Q: The target is a CENP-V/GFA domain-containing protein from Gammaproteobacteria.

Target sequence: MDSYDGNCGCGKVTFSLSLPKLLHQYSPRKCDCDFCVARDIAYLSDPEGLLDIECSEPLDVQRQGSDQAEFVSCPHCKSVIAATFQAREKRVGAVNAALLQARSALGESMVVSPKVLTPAQKVARWQTLWLTVKMPGGARR

Starting minibinder sequence: NLSKKEKKENKRAEAIAEFALEIAIAKGDKELSEILRSIIERMKEAMKKGETVKELMQEIIEILKARQ

This is the structural model for those sequences.
């Protein structure tokens, strides 16, 4: 397991990302939904990985439309840190790869279209591919 | 010419194939990953031509079953 640091645009939110592979072995996933396209987000995850998010203030947590996932953002600069989903026993998620300090080491991104999956298929995809997320309690909604 | 319903079914099948590819990559299965990339490209070409991708999806299912 290797650890990689990152932060939001203003520096108020920091995180560490633990992954079982080197960054160049990952191809971040660009979701083609309007929200993610507008923000040019590419997501990085590994089912054996861990994202540990730290912030001195409650994180901003929002859903988009009828989507089941929650987007975690900096309460100050509004940078999207991760997409998350609260499963029964743990929170899973995928981090915004652009926020990693070592982001230049990442492999080439690939486009995916999970928006056309059924709600159950989206949940299955998240629980299969996403990493474990730890974040402070008391999110701002 | 495909109906609105058939076009939605095509896009969903492609997204499921992409999900299978993501799993193969995560497992480090390079052979399966190359096979799935090839079938997904064939799905994209069929969709450009207005053709159904049901047979290509069945091909993926057969391959996954054979590798269990």
């Amino acid at each position: 397991m290797d650890s990689y640091d990152g932060n939001c645009g203003c520096g108020k939110v920091t995180f560490s990302l633990s992954l079982p592979k080197l960054l160049h072995q990952y191809s971040p996933r660009k979701c083609d939904c309007d929200f993610c396209v507008a923000r040019d987000i590419a997501y990085l995850s590994d089912p054996e990985g861990l994202l540990d998010i730290e912030c001195s203030e409650p994180l901003d947590v929002q859903r988009q439309g009828s989507d089941q996932a929650e987007f975690v953002s900096c309460p100050h600069c509004k940078s999207v840190i991760a997409a998350t989903f609260q499963a029964r026993e743990k929170r899973v998620g995928a981090v915004n790869a652009a926020l990693l300090q070592a982001r230049s080491a990442l492999g080439e991104s690939m486009v995916v279209s999970p928006k056309v999956l059924t709600p159950a298929q989206k949940v299955a995809r998240w629980q299969t591919l996403w990493l474990t997320v730890k974040m402070p309690g008391g999110a701002r909604r | 010419n495909l109906s609105k319903k058939e076009k939605k079914e095509n896009k969903r099948a492609e997204a499921i194939a992409e999900f299978a590819l993501e799993i193969a990559i995560a497992k480090g299965d390079k052979e399966l990953s190359e096979i799935l990339r090839s079938i997904i490209e064939r799905m994209k070409e069929a969709m450009k031509k207005g053709e159904t991708v049901k047979e290509l999806m069945q091909e993926i299912i057969e391959i996954l079953k054979a590798r269990q």

A: Every structure and outcome here comes from computational prediction, and none is measured.

Q: Where does the binder's R12V variant stand relative to its parent, the starting design?

A: Behind it in predicted binding. Binder Arg12, on helix 1, hydrogen-bonds to the backbone of target Val116. Valine's side chain cannot make that bond, which may be why the variant has no reliable pose. Arg12 stays.

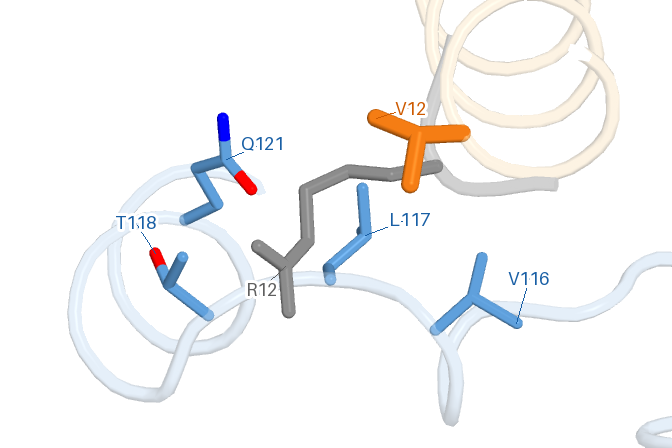
R12V near target Val116 and Leu117, with the old side chain gray, the new one orange and target residues blue. In every panel, a dashed line is a polar contact in that particular model; a bond that most other predictions lack is treated as absent in the text.

Q: True or false: F19W would outperform the parent.

A: True, it is predicted to bind better. On helix 1, binder Phe19 rests against target Ala124, Arg125 and Leu129. Tryptophan keeps the first two, trades Leu129 for Gln121 and hydrogen-bonds to target Thr128. A broader ring with an NH donor seems to suit this partly polar target helix. This variant becomes the parent.

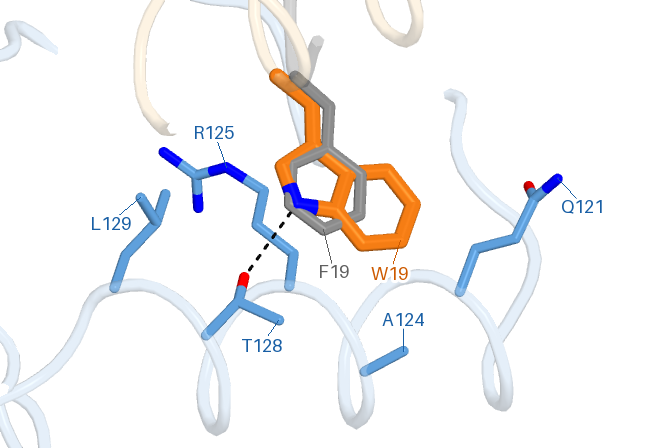
F19W beside target Gln121, Ala124, Arg125, Thr128 and Leu129.

Q: Will A26K let the binder engage the target more strongly?

A: No, the prediction is much weaker binding. Binder Ala26 sits against target Pro47, and its backbone hydrogen-bonds to target Lys21. With lysine, no dependable pose emerges. A positive charge near target Lys21 and Arg29 may be unwelcome, and Ala26 is kept.

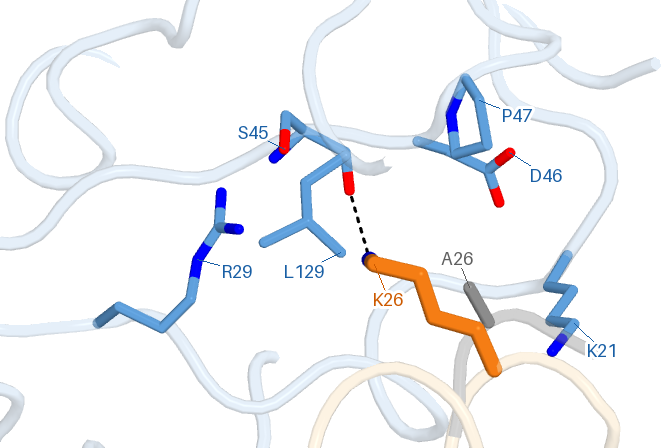
A26K with target Lys21, Arg29, Asp46 and Pro47.

Q: What is the expected effect of E18I together with I25Q?

A: They are expected to enhance binding greatly, and both join the parent. Binder Glu18 grazes target Val111, Val112 and Ser113, while Ile18 grazes Met110, Val111 and Val112. Binder position 25 keeps its backbone hydrogen bond to target Lys21. Isoleucine may suit that nonpolar stretch better than a charge, but these small shifts hardly explain the gain, and neither mutation can be credited alone.

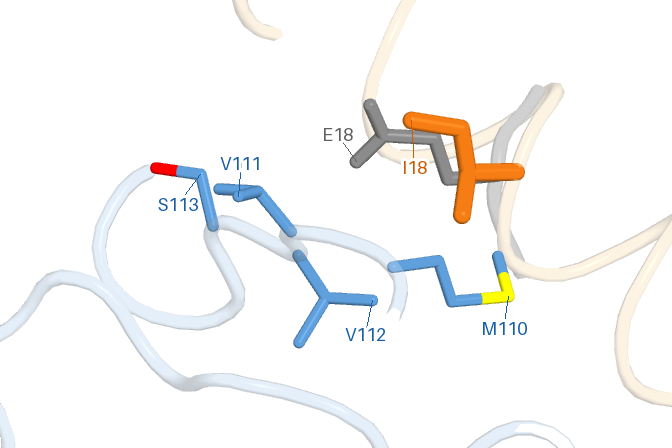
E18I alongside target Met110, Val111, Val112 and Ser113.

Q: Where does W19E stand against the parent?

A: Far behind in modelled binding, so Trp19 remains. Glutamate removes the binder ring that lies against target Gln121, Ala124 and Arg125 and bonds to Thr128, and the pose becomes uncertain. A negative charge near Arg125 apparently cannot replace that surface.

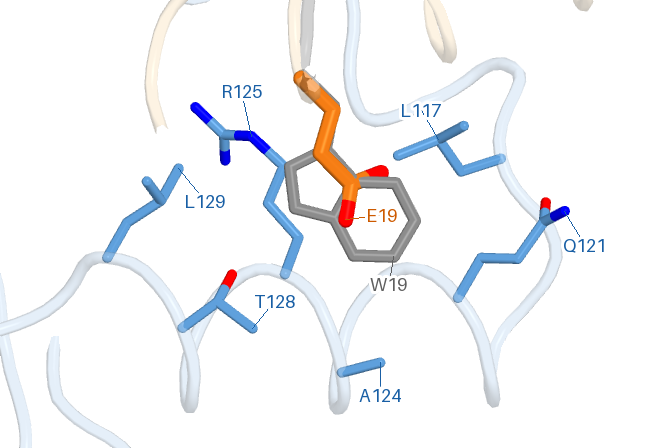
W19E laid onto the earlier design's pose, near target Ala124, Arg125 and Thr128.

Q: True or false: E34Q would bind better than the parent.

A: False, the two are predicted to tie. Binder position 34, on helix 2, makes no lasting target contact with either side chain, so its charge seems to matter little. The parent is unchanged.

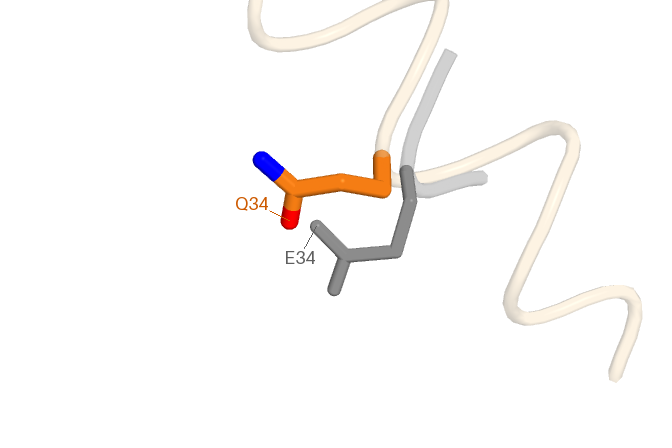
E34Q, with no target residue close enough to draw.

Q: Will L21Q strengthen the binder's hold?

A: No, the computed hold is far weaker, and Leu21 stays. Binder Leu21 only brushes target Met110, and glutamine brushes target Arg29 instead. Binder Trp19 gains contact with target Leu129, but binder Ala26 loses its backbone bond to target Lys21. The leucine may help seat the helix despite its light contact.

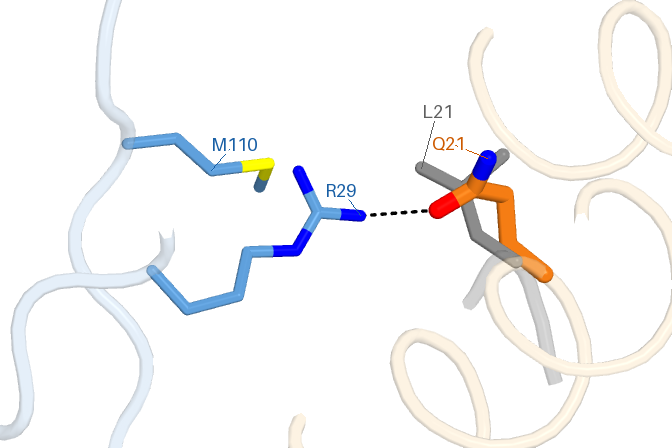
L21Q near target Arg29 and Met110.

Q: What should K11E do to binding?

A: It is expected to have essentially no effect, and it is not kept. Lysine and glutamate at binder position 11 both just skim target Val116, suggesting a peripheral site that tolerates either charge.

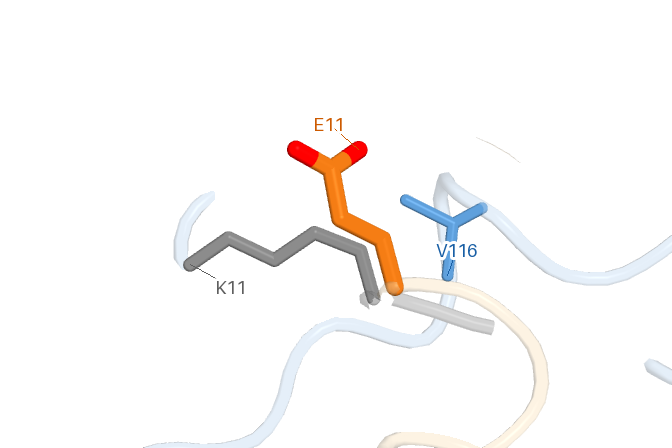
K11E beside target Val116.

Q: How does E22M compare with the parent?

A: It falls far behind in predicted binding. Binder Glu22 forms salt bridges with target Arg29 and Arg125 and leans on Leu129. Methionine contacts target Arg29, Met110 and Leu129, but that packing apparently cannot make up for the lost charge pairing. Glu22 stays.

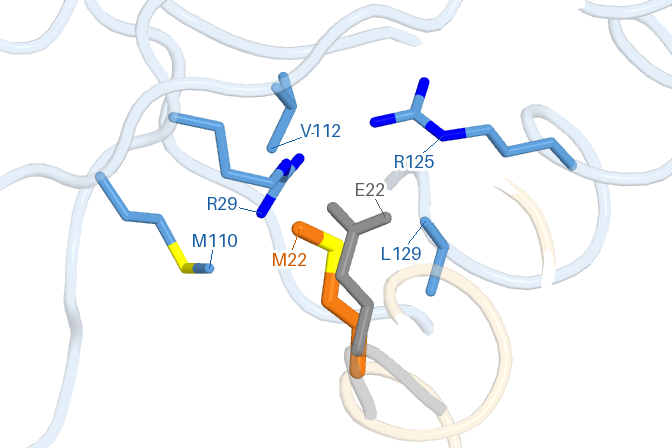
E22M among target Arg29, Met110, Arg125 and Leu129.

Q: True or false: E22L would outperform the parent.

A: False, it is predicted to underperform by a wide margin and is dropped. Leucine at binder position 22 cannot form the salt bridges either, and this time the binder has no trustworthy placement. The target's arginines seem poorly served by a nonpolar partner.

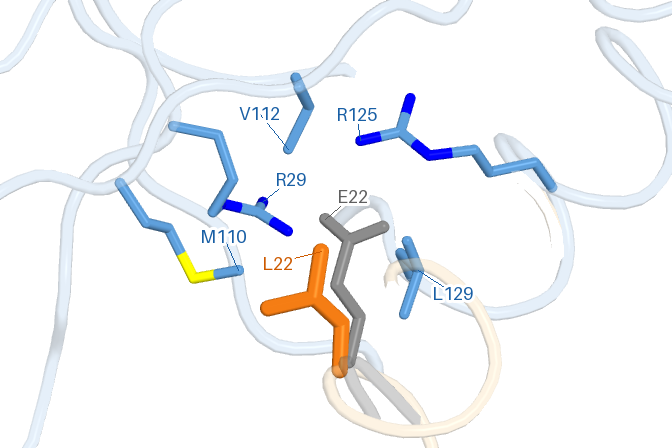
E22L laid onto the earlier design's pose, near target Arg29, Arg125 and Leu129.

Q: Will I60A make the binder engage more strongly?

A: Yes, more strongly in the prediction, and this variant becomes the parent. Neither isoleucine nor alanine at binder position 60, on helix 3, has a persistent target contact. Elsewhere, binder Trp19 loses its packing against target Gln121. The contacts do not explain this gain.

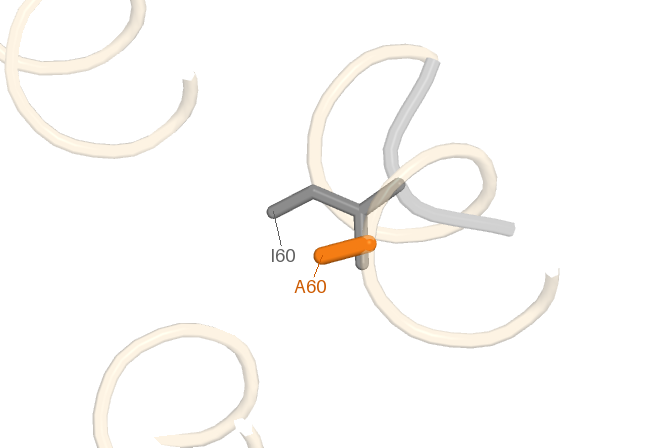
I60A, with no target residue near enough to show.

Q: What effect is expected from I16Y?

A: It is expected to diminish binding sharply, so Ile16 stays. Binder Ile16 lightly touches target Leu117 and Gln121, whereas tyrosine presses against both and hydrogen-bonds to Gln121. Binder Ile18 also settles onto target Val112, but binder Ile23 loses target Thr128. The bulky ring may shift the helix, so new local contacts need not mean a better overall fit.

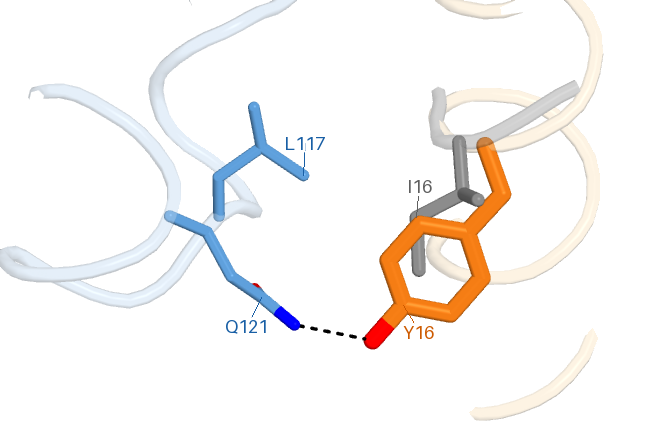
I16Y beside target Leu117 and Gln121.

Q: Where does a variant with E22Q and Q25E stand?

A: Far behind the parent in computed binding, and neither is kept. Binder Gln22 lies against target Arg29 and Leu129 without the salt bridges. Binder position 25 goes from grazing target Lys21 and Met110 to a backbone bond with Lys21. Binder Trp19 gains target Gln121 and Leu129, while binder Ala15 loses target Leu117 and binder Ala26 loses its bond to Lys21. The missing charge at 22 is a likely cause, though this pair does not isolate it.

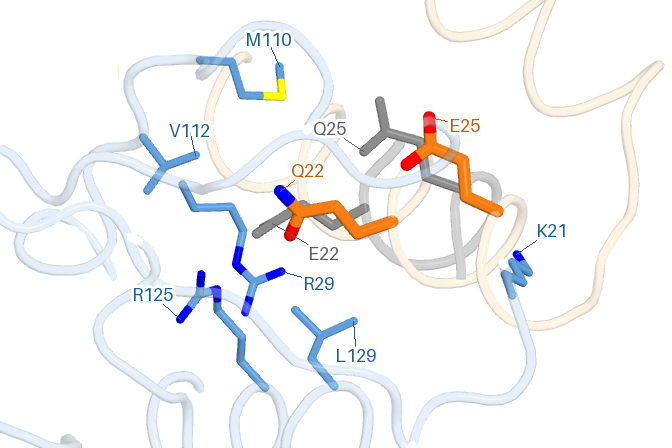
E22Q and Q25E with target Lys21, Arg29, Met110 and Arg125.

Q: True or false: I16V would beat the parent.

A: False, the prediction is a tie, and the parent stands. Like isoleucine, valine at binder position 16 only skims target Leu117 and Gln121, while binder Trp19 regains Gln121. A smaller branched side chain seems to be tolerated.

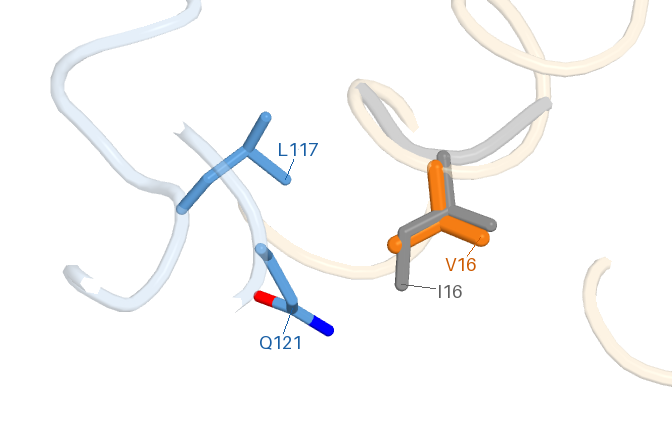
I16V near target Leu117 and Gln121.

Q: Will E22Y with I23F give stronger engagement?

A: No, modelled engagement is much weaker, and both are dropped. Binder Tyr22 hydrogen-bonds to the backbone of target Ser27 and contacts Ser27, Arg29 and Leu129, but the salt bridges vanish. Binder Phe23 meets target Thr128 as isoleucine does. Binder Ile18 and Trp19 gain packing with target Met110 and Leu129, respectively. Losing glutamate again looks costly, although phenylalanine may contribute.

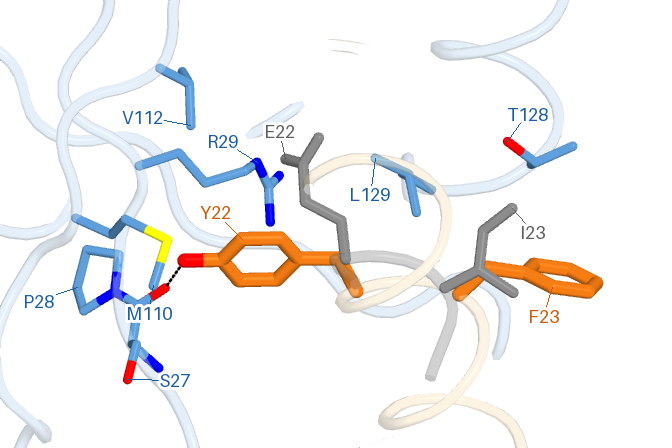
E22Y and I23F with target Ser27, Arg29, Thr128 and Leu129.

Q: What is A26D expected to do?

A: It is expected to leave binding about the same, so Ala26 stays. Binder Asp26 keeps the contacts with target Lys21 and Pro47 and adds a salt bridge to target Arg29. However, it sits near the like charge of target Asp46, and binder Ile23 loses target Thr128 as binder Trp19 gains target Leu129. The gains and costs may cancel.

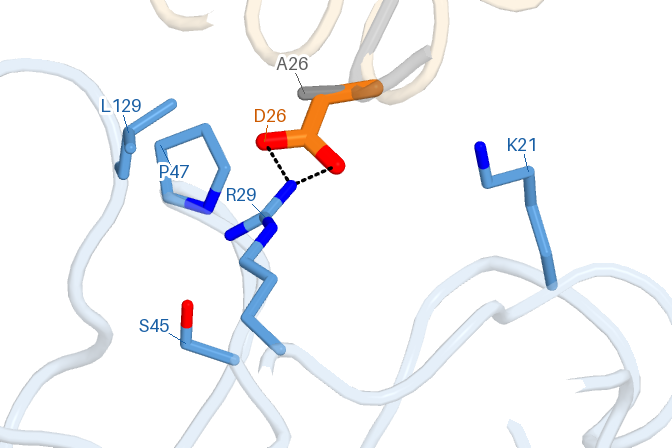
A26D among target Lys21, Arg29 and Pro47.

Q: Where does W19H with R42Y stand relative to the parent?

A: Far behind in predicted binding, with no reliable pose, so neither is kept. In the parent, binder Trp19 contacts target Ala124, Arg125 and Thr128, while binder Arg42, on helix 2, has no stable target contact. The smaller ring at 19 is the likelier cause, but the two effects cannot be separated.

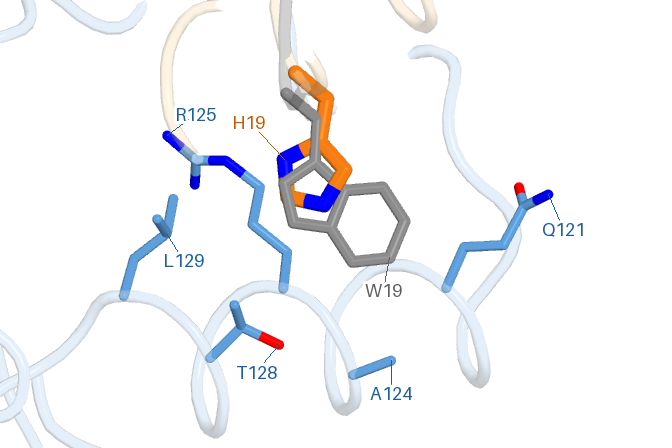
W19H beside target Ala124, Arg125 and Thr128.

Q: Which design comes out best overall?

A: The one carrying E18I, F19W, I25Q and I60A, which has a confidently modelled interface and is predicted to bind far better than the start.

Its sequence: NLSKKEKKENKRAEAIAIWALEIAQAKGDKELSEILRSIIERMKEAMKKGETVKELMQEAIEILKARQ

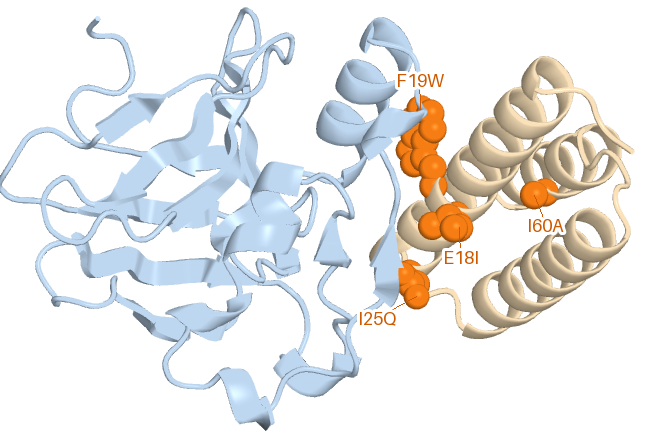
The whole final complex, with the target pale blue, the binder pale orange and side chains that differ from the start as orange spheres.

Q: What does this target want from a binder?

A: The predictions favor an interface carried by binder helix 1. At its center, Trp19 offers a large ring to target Ala124 and Arg125 and a hydrogen bond to Thr128, while binder Glu22 offers a negative charge to target Arg29 and Arg125.

Around them, binder Arg12 donates a hydrogen bond to the backbone of target Val116, and the binder's nonpolar Ala15, Ile23 and Ala26 meet target Leu117, Thr128 and Pro47, respectively. The predictions also favor binder Leu21, a modest branched side chain at 16, Ile18 and Gln25 as a pair, and, for unclear reasons, Ala60.

They tolerate the charge changes tried at binder positions 11 and 34, and aspartate at 26. They argue against valine at 12, tyrosine at 16, glutamine at 21, lysine at 26, and giving up either the large ring at 19 or the negative charge at 22.